A phenylalanine, flanked along its helix by leucine and lysine side chains, marked the binding site on UPF0122 protein DBY25_05265 from Eubacteriales. A 67-residue helical minibinder lay across this aromatic ring and the mixed hydrophobic and charged surface around it. A script chose substitutions, and each round applied them to the current lead, the best design up to that point. All structures and changes in binding described here were computed, and none was measured.

Target sequence, possibly one domain of the protein: MKGKDLNIALLFDFYGEMLTDKQKDVIDLYYNEDLSLAEIAEHEGISRQGVRDNIKRGESYLLELEEKLHFVENDRALRRMLSEVNELAGAIYTVNDKYVYDNRIKELSLQICKLVERYGEEEES

Starting binder: DEEEEEIQIDAFEQAVDFIKKTIKGMTPKEVISLAIKAAKVILENDGDFEKAKEEIEEIVEEAIEKR

The predicted pose of the binder on its target:
């Protein structure tokens, strides 16, 4: 996926609760469990054609959701921005530690890093 | 059915828009989870956001208290 670096497994992680139960199960088995269409068909009690149809429809729905809402794209942009903020805060800490020696600057730079770290932990849990 | 999916997406978009304007600082996954609940209320009210609005506000307020 050129220009946006998106894939179905990532879209499923964000939007999977919007799928029907059947689509969710089939997509999960296909992309996360790496089952073949025949294995999924046996597991779900439907034809191989039915599995293909559920995958294609689920994929189209996930892509349409992201095209309209951009949650995945926006999350990745925010994470990149926060990484840059964290790097700048680290640079501020280092300059202060080396040349300025102000405890207020030290504490503020560390607090910024803590806020960035907290965001990453909340999204991963 | 594509028409049913379009109706569901529309309700979901309205819910997302309202939640983002009402609450700041929610993660994307938190917004999606809350928007799913709100979209169901919109659909139960024939897609009429104004009829659903008070119930959605209660859902949003409950989410704020849990944070």
């Amino acid at each position: 996926m050129k220009g946006k670096d998106l894939n179905i497994a990532l879209l499923f992680d964000f939007y999977g609760e919007m799928l029907t139960d059947k689509q969710k199960d089939v997509i999960d088995l296909y992309y996360n469990e790496d089952l073949s269409l025949a294995e999924i068909a046996e597991h779900e009690g439907i034809s191989r054609q039915g599995v293909r149809d559920n995958i294609k429809r689920g994929e189209s729905y996930l892509l349409e959701l992201e095209e309209k809402l951009h949650f995945v794209e926006n999350d990745r942009a925010l994470r990149r921005m926060l990484s840059e903020v964290n790097e700048l805060a680290g640079a501020i800490y280092t300059v202060n530690d080396k040349y300025v020696y102000d405890n207020r600057i030290k504490e503020l730079s560390l607090q910024i890093c803590k806020l960035v770290e907290r965001y990453g932990e909340e999204e991963e849990s | 059915d594509e028409e049913e999916e379009e109706i569901q997406i529309d309700a979901f978009e309205q819910a997302v828009d309202f939640i983002k304007k009402t609450i700041k600082g929610m993660t994307p996954k938190e917004v999606i989870s809350l928007a799913i609940k709100a979209a169901k209320v919109i659909l139960e009210n024939d897609g009429d956001f104004e009829k659903a609005k008070e119930e959605i506000e209660e859902i949003v307020e409950e989410a704020i208290e849990k944070r």

In the starting model, the binder's N-terminal loop ran past target Arg57 and Tyr61. Its first helix placed Ile9, Phe12, Glu13 and Val16 against the target stretch from Tyr61 to Phe71, with Phe12 also reaching target Met18. Its second helix covered target Asp13 to Met18 and met Phe71 as well.

## Round 1: position 8

Gln8→Leu was predicted to weaken binding. Binder Gln8, in the N-terminal loop, had only grazed target Tyr61, yet with leucine there the complex could not be modelled with confidence. Exchanging an amide for a hydrocarbon may have been unfavorable in a loop open to water, but no reliable contacts were available to test that idea. The starting design remained the current lead.

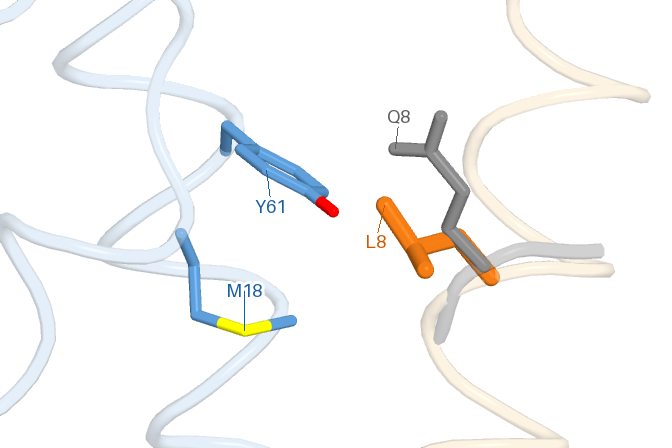
Gln8→Leu beside target Met18 and Tyr61, with the old side chain in gray, the new one in orange and target residues in blue. Each close-up shows one of several predicted models, with close polar atoms joined by dashes; the discussion ignores those that don't recur across predictions.

## Round 2: positions 2 and 29

Glu2→Leu + Lys29→Ala lowered predicted affinity, and the pair was dropped. Binder Glu2 had made marginal contact with target Arg57, while Lys29, in the second helix, had formed a salt bridge with target Asp13. The variant had no dependable binding arrangement. Alanine cannot form that bridge, which offered a plausible cause, although the two substitutions were not separated.

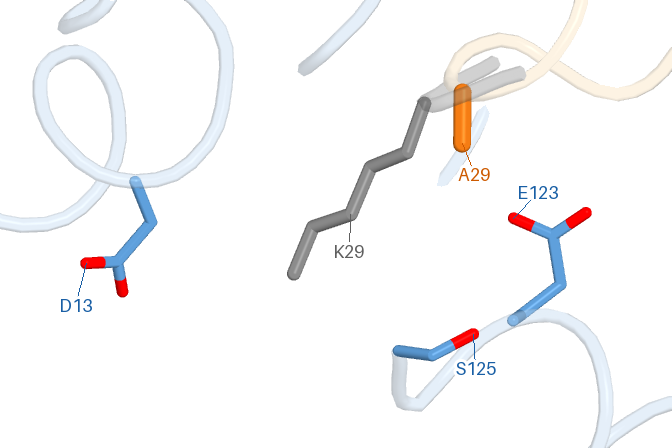
Lys29→Ala with target Asp13, Glu123 and Ser125.

## Round 3: position 13

Glu13→Met brought a predicted gain. In the binder's first helix, glutamate had rested against target Lys68; methionine kept that contact and extended to target Leu69. A flexible, nonpolar side chain can lie along the hydrocarbon stem of a lysine and against a leucine, which probably suited this spot better than a carboxylate. The variant became the current lead.

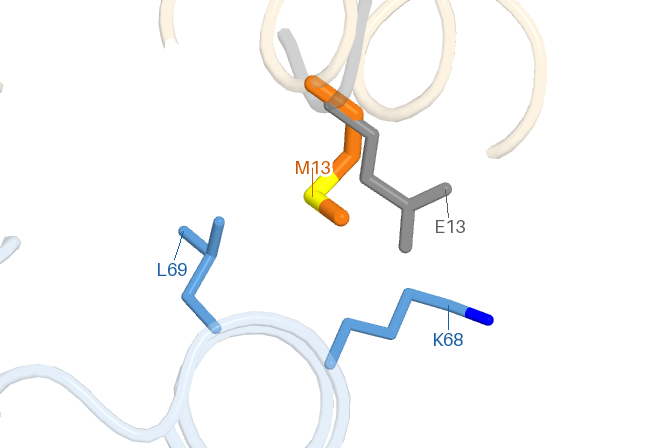
Glu13→Met with target Lys68 and Leu69.

## Round 4: position 32

With Ile32→Ala, the modelled interface improved greatly. Isoleucine, in the binder's second helix, had pressed against target Phe14, Tyr15 and Phe71, whereas alanine touched only Phe71. Other binder residues gained contacts: Phe12 now reached target Tyr15 and Phe71, and Pro28 met target Asn74.

The larger side chain had apparently acted as a spacer, and trimming it let its neighbors settle onto the aromatic patch. A residue can touch many partners and still hinder the overall fit. Ala32 was carried forward.

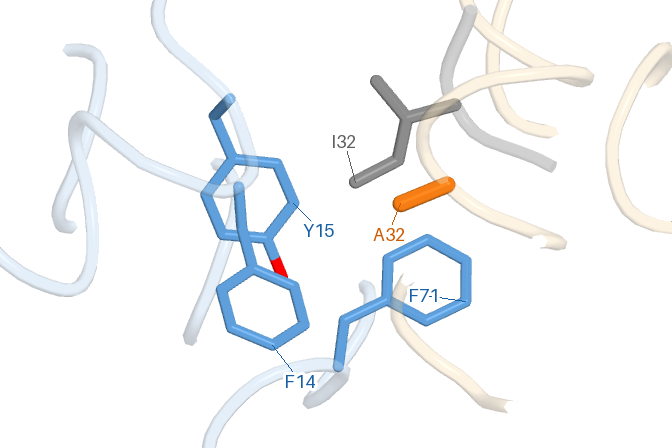
Ile32→Ala with target Phe14, Tyr15 and Phe71.

## Round 5: position 8

The predicted effect of Gln8→Ile was strongly negative. In the current lead, binder Gln8 now formed a hydrogen bond with target Tyr61. Isoleucine replaced it with nonpolar contact against Tyr61 and target Met18. Together with the leucine result, this suggested that the loop position favored a polar side chain, even with hydrophobic partners within reach. Glutamine was retained.

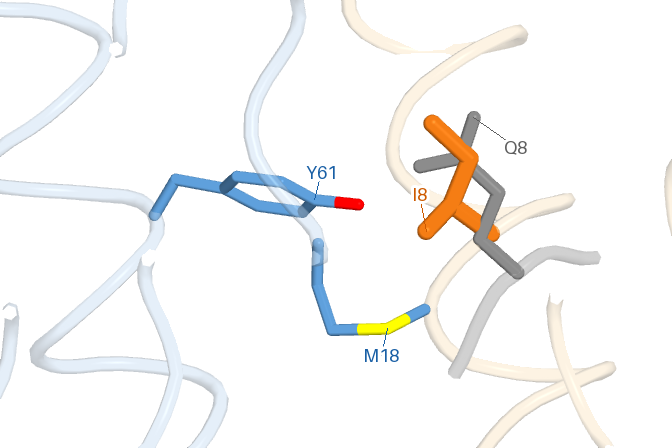
Gln8→Ile with target Met18 and Tyr61.

## Round 6: positions 1 and 8

Asp1→Ser + Gln8→Glu raised predicted affinity. Binder Ser1 brushed target Arg57 much as aspartate had, and Glu8 preserved the hydrogen bond to target Tyr61. A carboxylate is a good acceptor for a tyrosine hydroxyl, but the essentially unchanged contacts did not explain the gain, and neither substitution could claim it alone. Both entered the current lead.

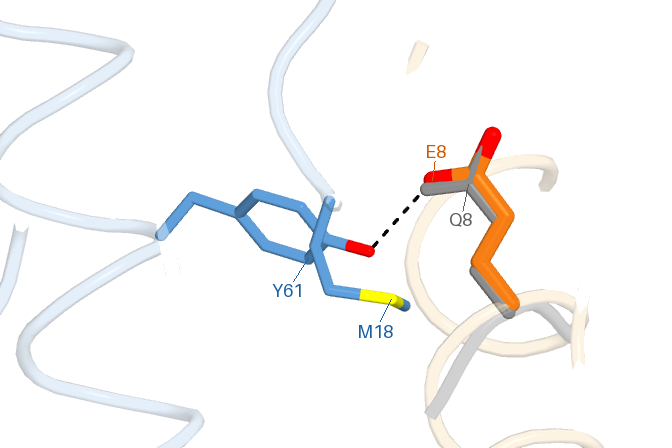
Gln8→Glu with target Met18 and Tyr61.

## Round 7: positions 8 and 35

Glu8→Asp + Ala35→Gly was predicted to strengthen binding. The shorter Asp8 gave up the hydrogen bond to target Tyr61 and only skimmed that residue and target Met18. Position 35, in the binder's second helix, had no lasting contact with the target before or after.

The differences extended to other residues. Binder Glu6 gained packing against target Thr20 and Gln23, along with a hydrogen bond to Gln23. Binder Glu5 lost its contact with Tyr61 but also its unfavorable proximity to target Glu64, and binder Lys40 lost a salt bridge with target Glu17. The loop seemed to have found a better seat, though which substitution allowed this was unresolved. Evidently a hydrogen bond from position 8 was dispensable. Both substitutions were kept.

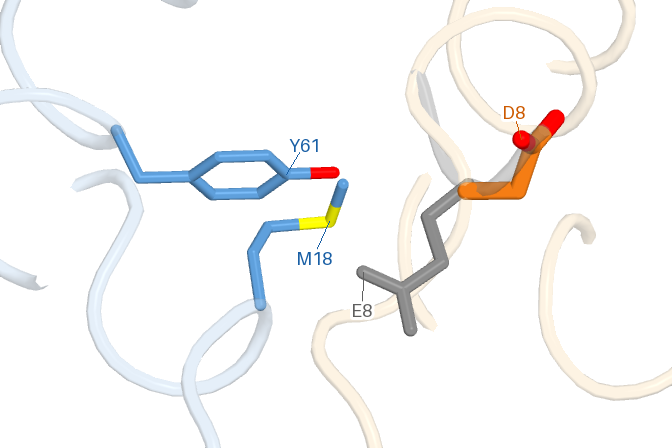
Glu8→Asp with target Met18 and Tyr61.

## Round 8: positions 12 and 66

Phe12→Leu + Lys66→Ala left predicted affinity about the same. Binder Phe12 had nestled among target Tyr15, Met18, Leu65, Leu69 and Phe71; the smaller leucine retained only Met18 and Leu69. Position 66, in the third helix, stayed clear of the target.

Binder Glu6 also lost contact with target Thr20, and binder Ile9 with target Lys68, while the bridge from binder Lys40 to target Glu17 returned. These changes may have offset one another. The pair was not adopted.

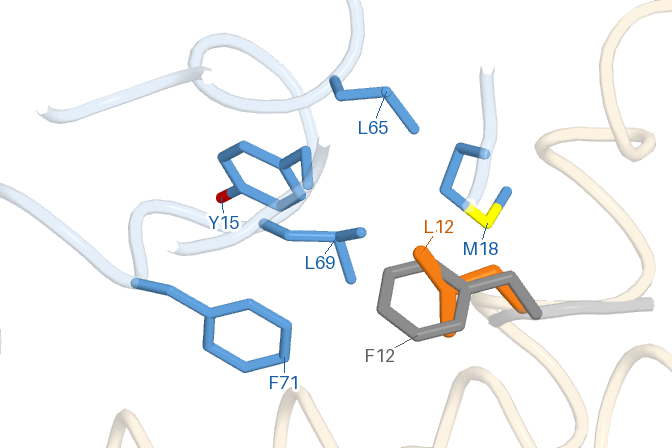
Phe12→Leu with target Tyr15, Met18, Leu65, Leu69 and Phe71.

## Round 9: position 20

Lys20→Ser had no appreciable predicted effect. Binder Lys20, in the first helix, had by now only a glancing contact with target Phe71, and serine made no persistent contact at all. Binder Val16 also slipped off target Leu69. The lysine appeared to be peripheral, and the current lead stood.

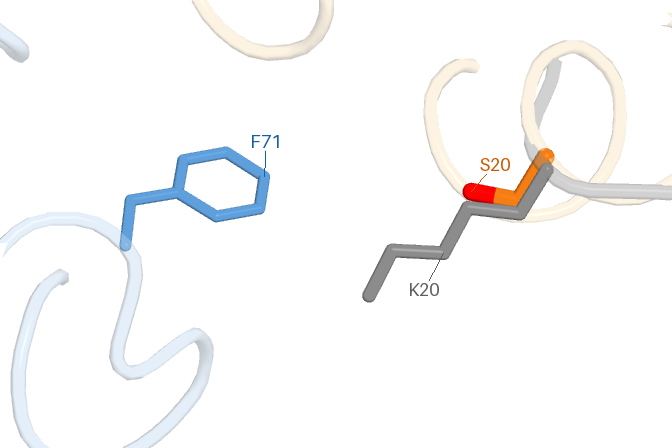
Lys20→Ser with target Phe71.

## Round 10: position 32

Ala32→Leu caused a large predicted loss. Leucine reached target Phe14 and Tyr15 as well as Phe71, just as the original isoleucine had. Meanwhile, binder Phe12 lost target Tyr15, binder Ile9 lost target Lys68, and the hydrogen bond from binder Thr27 to target Glu123 disappeared.

Two differently branched side chains had now fared much worse than alanine, which pointed to bulk as the problem. Extra volume here probably propped the binder away from the target. Alanine stayed.

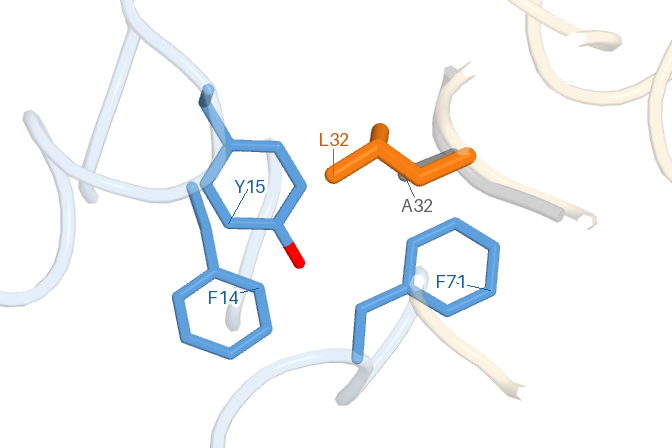
Ala32→Leu with target Phe14, Tyr15 and Phe71.

## Round 11: position 2

After Glu2→Thr, predicted binding was essentially unchanged. Neither side chain engaged the target consistently from this end of the binder's loop, and the only contact lost was that of binder Glu6 with target Thr20. An acidic residue at position 2 thus seemed unnecessary in the current lead, which was left as it was.

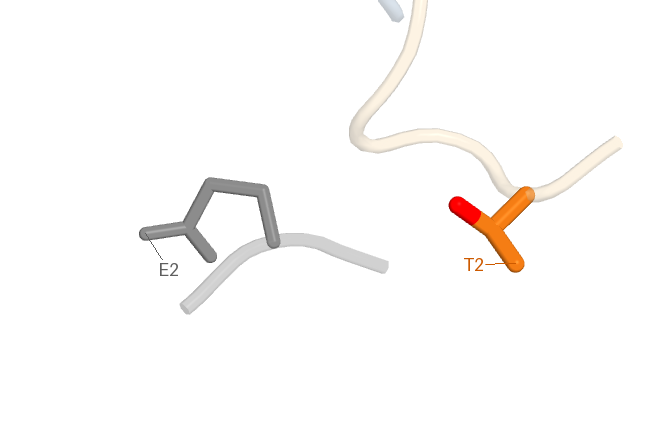
Glu2→Thr, with the old binder superimposed on the new pose and no target residue near enough to be drawn.

## Round 12: position 12

Phe12→Leu on its own was neutral for predicted affinity. As in round 8, binder Leu12 held target Met18 and Leu69 but no longer reached Tyr15, Leu65 or Phe71. The same accompanying shifts recurred, including the bridge from binder Lys40 to target Glu17, so they did not require Lys66→Ala. An aliphatic side chain could evidently stand in for the ring, though without advantage, and Phe12 remained.

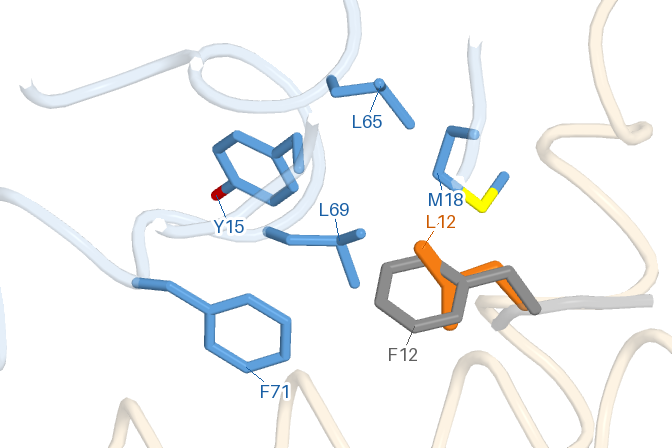
The single substitution Phe12→Leu with target Tyr15, Met18, Leu65, Leu69 and Phe71.

## Round 13: position 5

The modelled interface neither improved nor deteriorated with Glu5→Asn. Binder Glu5 had formed a salt bridge with target Arg57 in the starting design, but in the current lead it merely brushed target Thr20. Asparagine lightly touched both residues. The charge apparently had little left to do at this loop position, and the substitution was not taken up.

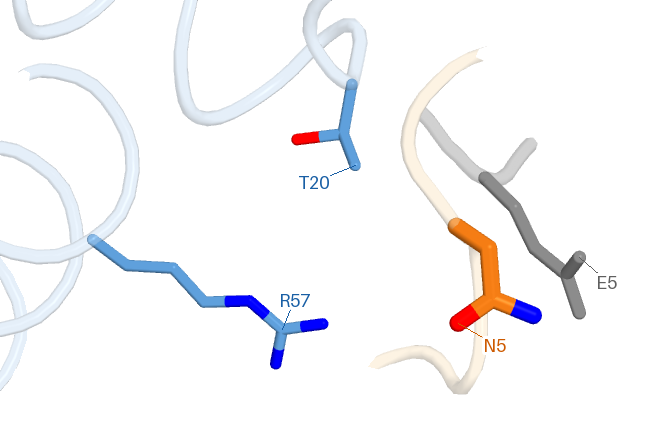
Glu5→Asn with target Thr20 and Arg57.

## Round 14: position 12

Predicted affinity fell sharply with Phe12→Gln. Where binder Phe12 had filled the space among target Tyr15, Met18, Leu65, Leu69 and Phe71, glutamine yielded no trustworthy model of the complex. Because leucine, of broadly similar size, had been tolerated, polarity was the likelier cause. An amide buried among such side chains would surrender its hydrogen bonds to water with little to replace them. The variant was discarded.

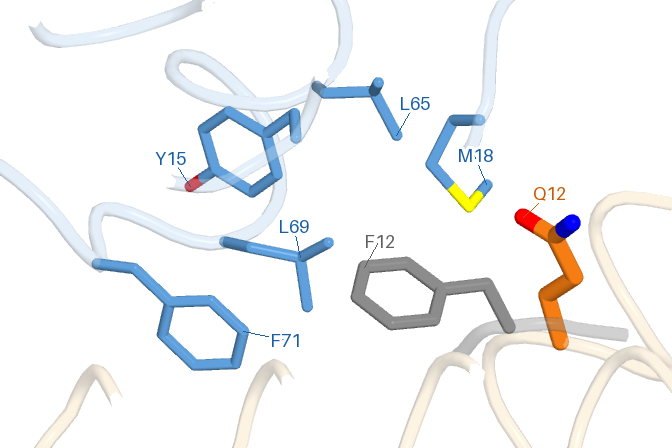
Phe12→Gln, with the variant superimposed on the earlier design's pose, beside target Tyr15, Met18, Leu65, Leu69 and Phe71.

## Round 15: position 29

Lys29→Arg produced no clear predicted gain or loss. Both binder side chains formed a salt bridge with target Asp13 and lay against target Phe14. Arginine lost the lysine's contacts with target Glu123, including a backbone hydrogen bond, and came near the like-charged target Arg79; binder Glu6 also left target Thr20. Preserving the positive charge beside Asp13 seemed sufficient, in keeping with the suspicion raised in round 2. Lysine was retained.

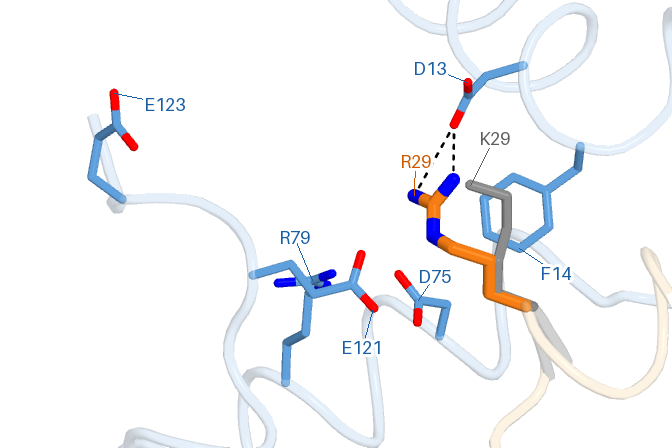
Lys29→Arg with target Asp13, Phe14, Asp75, Arg79, Glu121 and Glu123.

## Round 16: position 6

The modelled interface deteriorated with Glu6→Leu. From the binder's loop, Glu6 had packed against target Leu19, Thr20, Gln23 and Tyr61, while forming a hydrogen bond with Gln23 and a salt bridge with target Arg57. Leucine kept the packing on Leu19, Thr20 and Tyr61 but could supply neither polar interaction, and binder Val16 lost target Leu69. Nonpolar contact alone appeared to be inadequate here, and the current lead was unchanged.

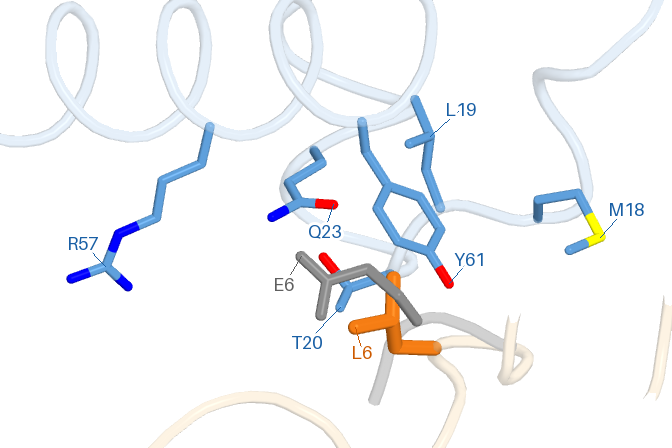
Glu6→Leu with target Met18, Leu19, Thr20, Gln23, Arg57 and Tyr61.

## Round 17: position 6

For Glu6→Lys, the predicted effect was negative. Binder Lys6 lay against target Leu19 and Tyr61 but lost Thr20, Gln23 and the bridge to Arg57. Binder Glu2 paired with that arginine instead, and Val16 again lost target Leu69. Lysine offered length with the opposite charge, and the replacement salt bridge apparently did not compensate. Glu6 stayed in place.

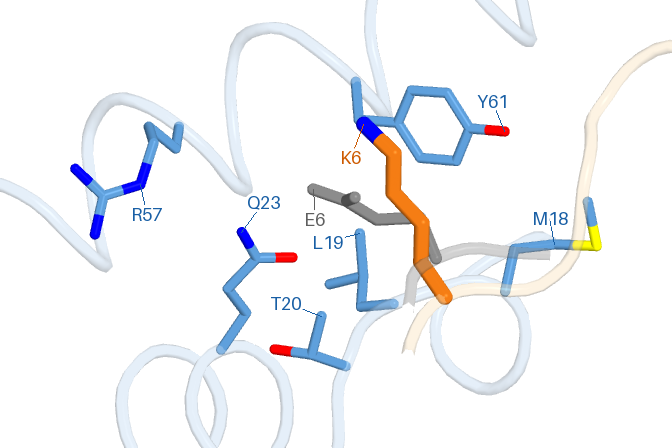
Glu6→Lys with target Met18, Leu19, Thr20, Gln23, Arg57 and Tyr61.

## Round 18: position 6

Glu6→Asp was predicted to weaken binding severely. Although it kept the negative charge, binder Asp6 touched only target Leu19 and Tyr61, losing Thr20 and the polar links to Gln23 and Arg57. Being one methylene shorter, it probably could not deliver its carboxylate to those partners. An unpaired charge against nonpolar surface may explain why it fared worse than leucine or the longer, more flexible lysine. It was not carried forward.

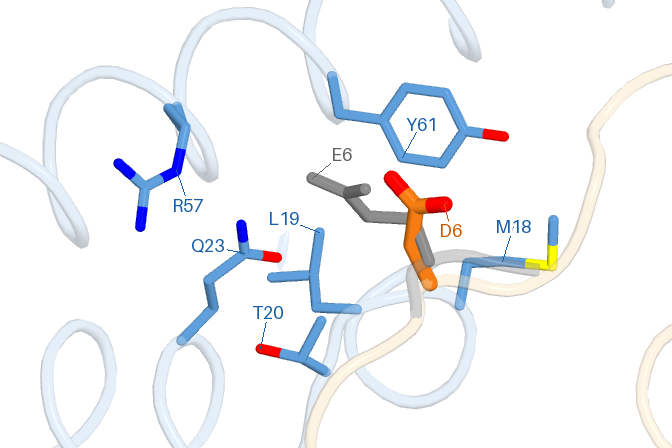
Glu6→Asp with target Met18, Leu19, Thr20, Gln23, Arg57 and Tyr61.

## The resulting design and its site

The best design overall was the one from round 7, which differed from the start by Asp1→Ser + Gln8→Asp + Glu13→Met + Ile32→Ala + Ala35→Gly. Its interface was modelled with confidence, and its predicted affinity was much higher than that of the starting binder.

Final binder: SEEEEEIDIDAFMQAVDFIKKTIKGMTPKEVASLGIKAAKVILENDGDFEKAKEEIEEIVEEAIEKR

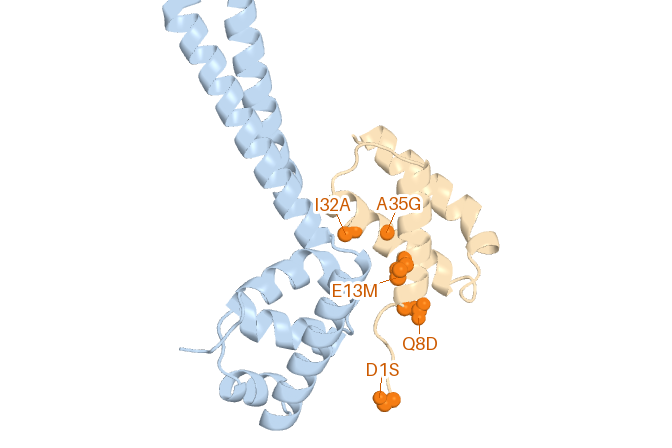
The whole final complex, with the target in pale blue, the binder in pale orange and side chains that differ from the start as orange spheres.

The predictions favored a closely fitted nonpolar core on target Tyr15, Met18, Leu65, Leu69 and Phe71. Binder position 12 called for phenylalanine or leucine, position 13 did better with methionine than glutamate, and position 32 favored a side chain as small as alanine. Binder Ile9, Val16, Pro28, Val31 and Ile36 completed the packing but were never varied.

Around that core, the predictions favored precisely placed polar groups. Binder position 6 preferred glutamate, with both the charge and the reach to engage target Arg57 and Gln23, beside a backbone hydrogen bond from binder Ile7 to target Met18. Position 29 accepted lysine or arginine opposite target Asp13, and position 8 did best with polar or acidic residues. Positions 2, 5 and 20 tolerated the small polar replacements tried. The choices to avoid, by these predictions, were bulk at position 32, a polar amide at 12, branched hydrocarbons at 8, and any shortening or loss of the acidic side chain at 6.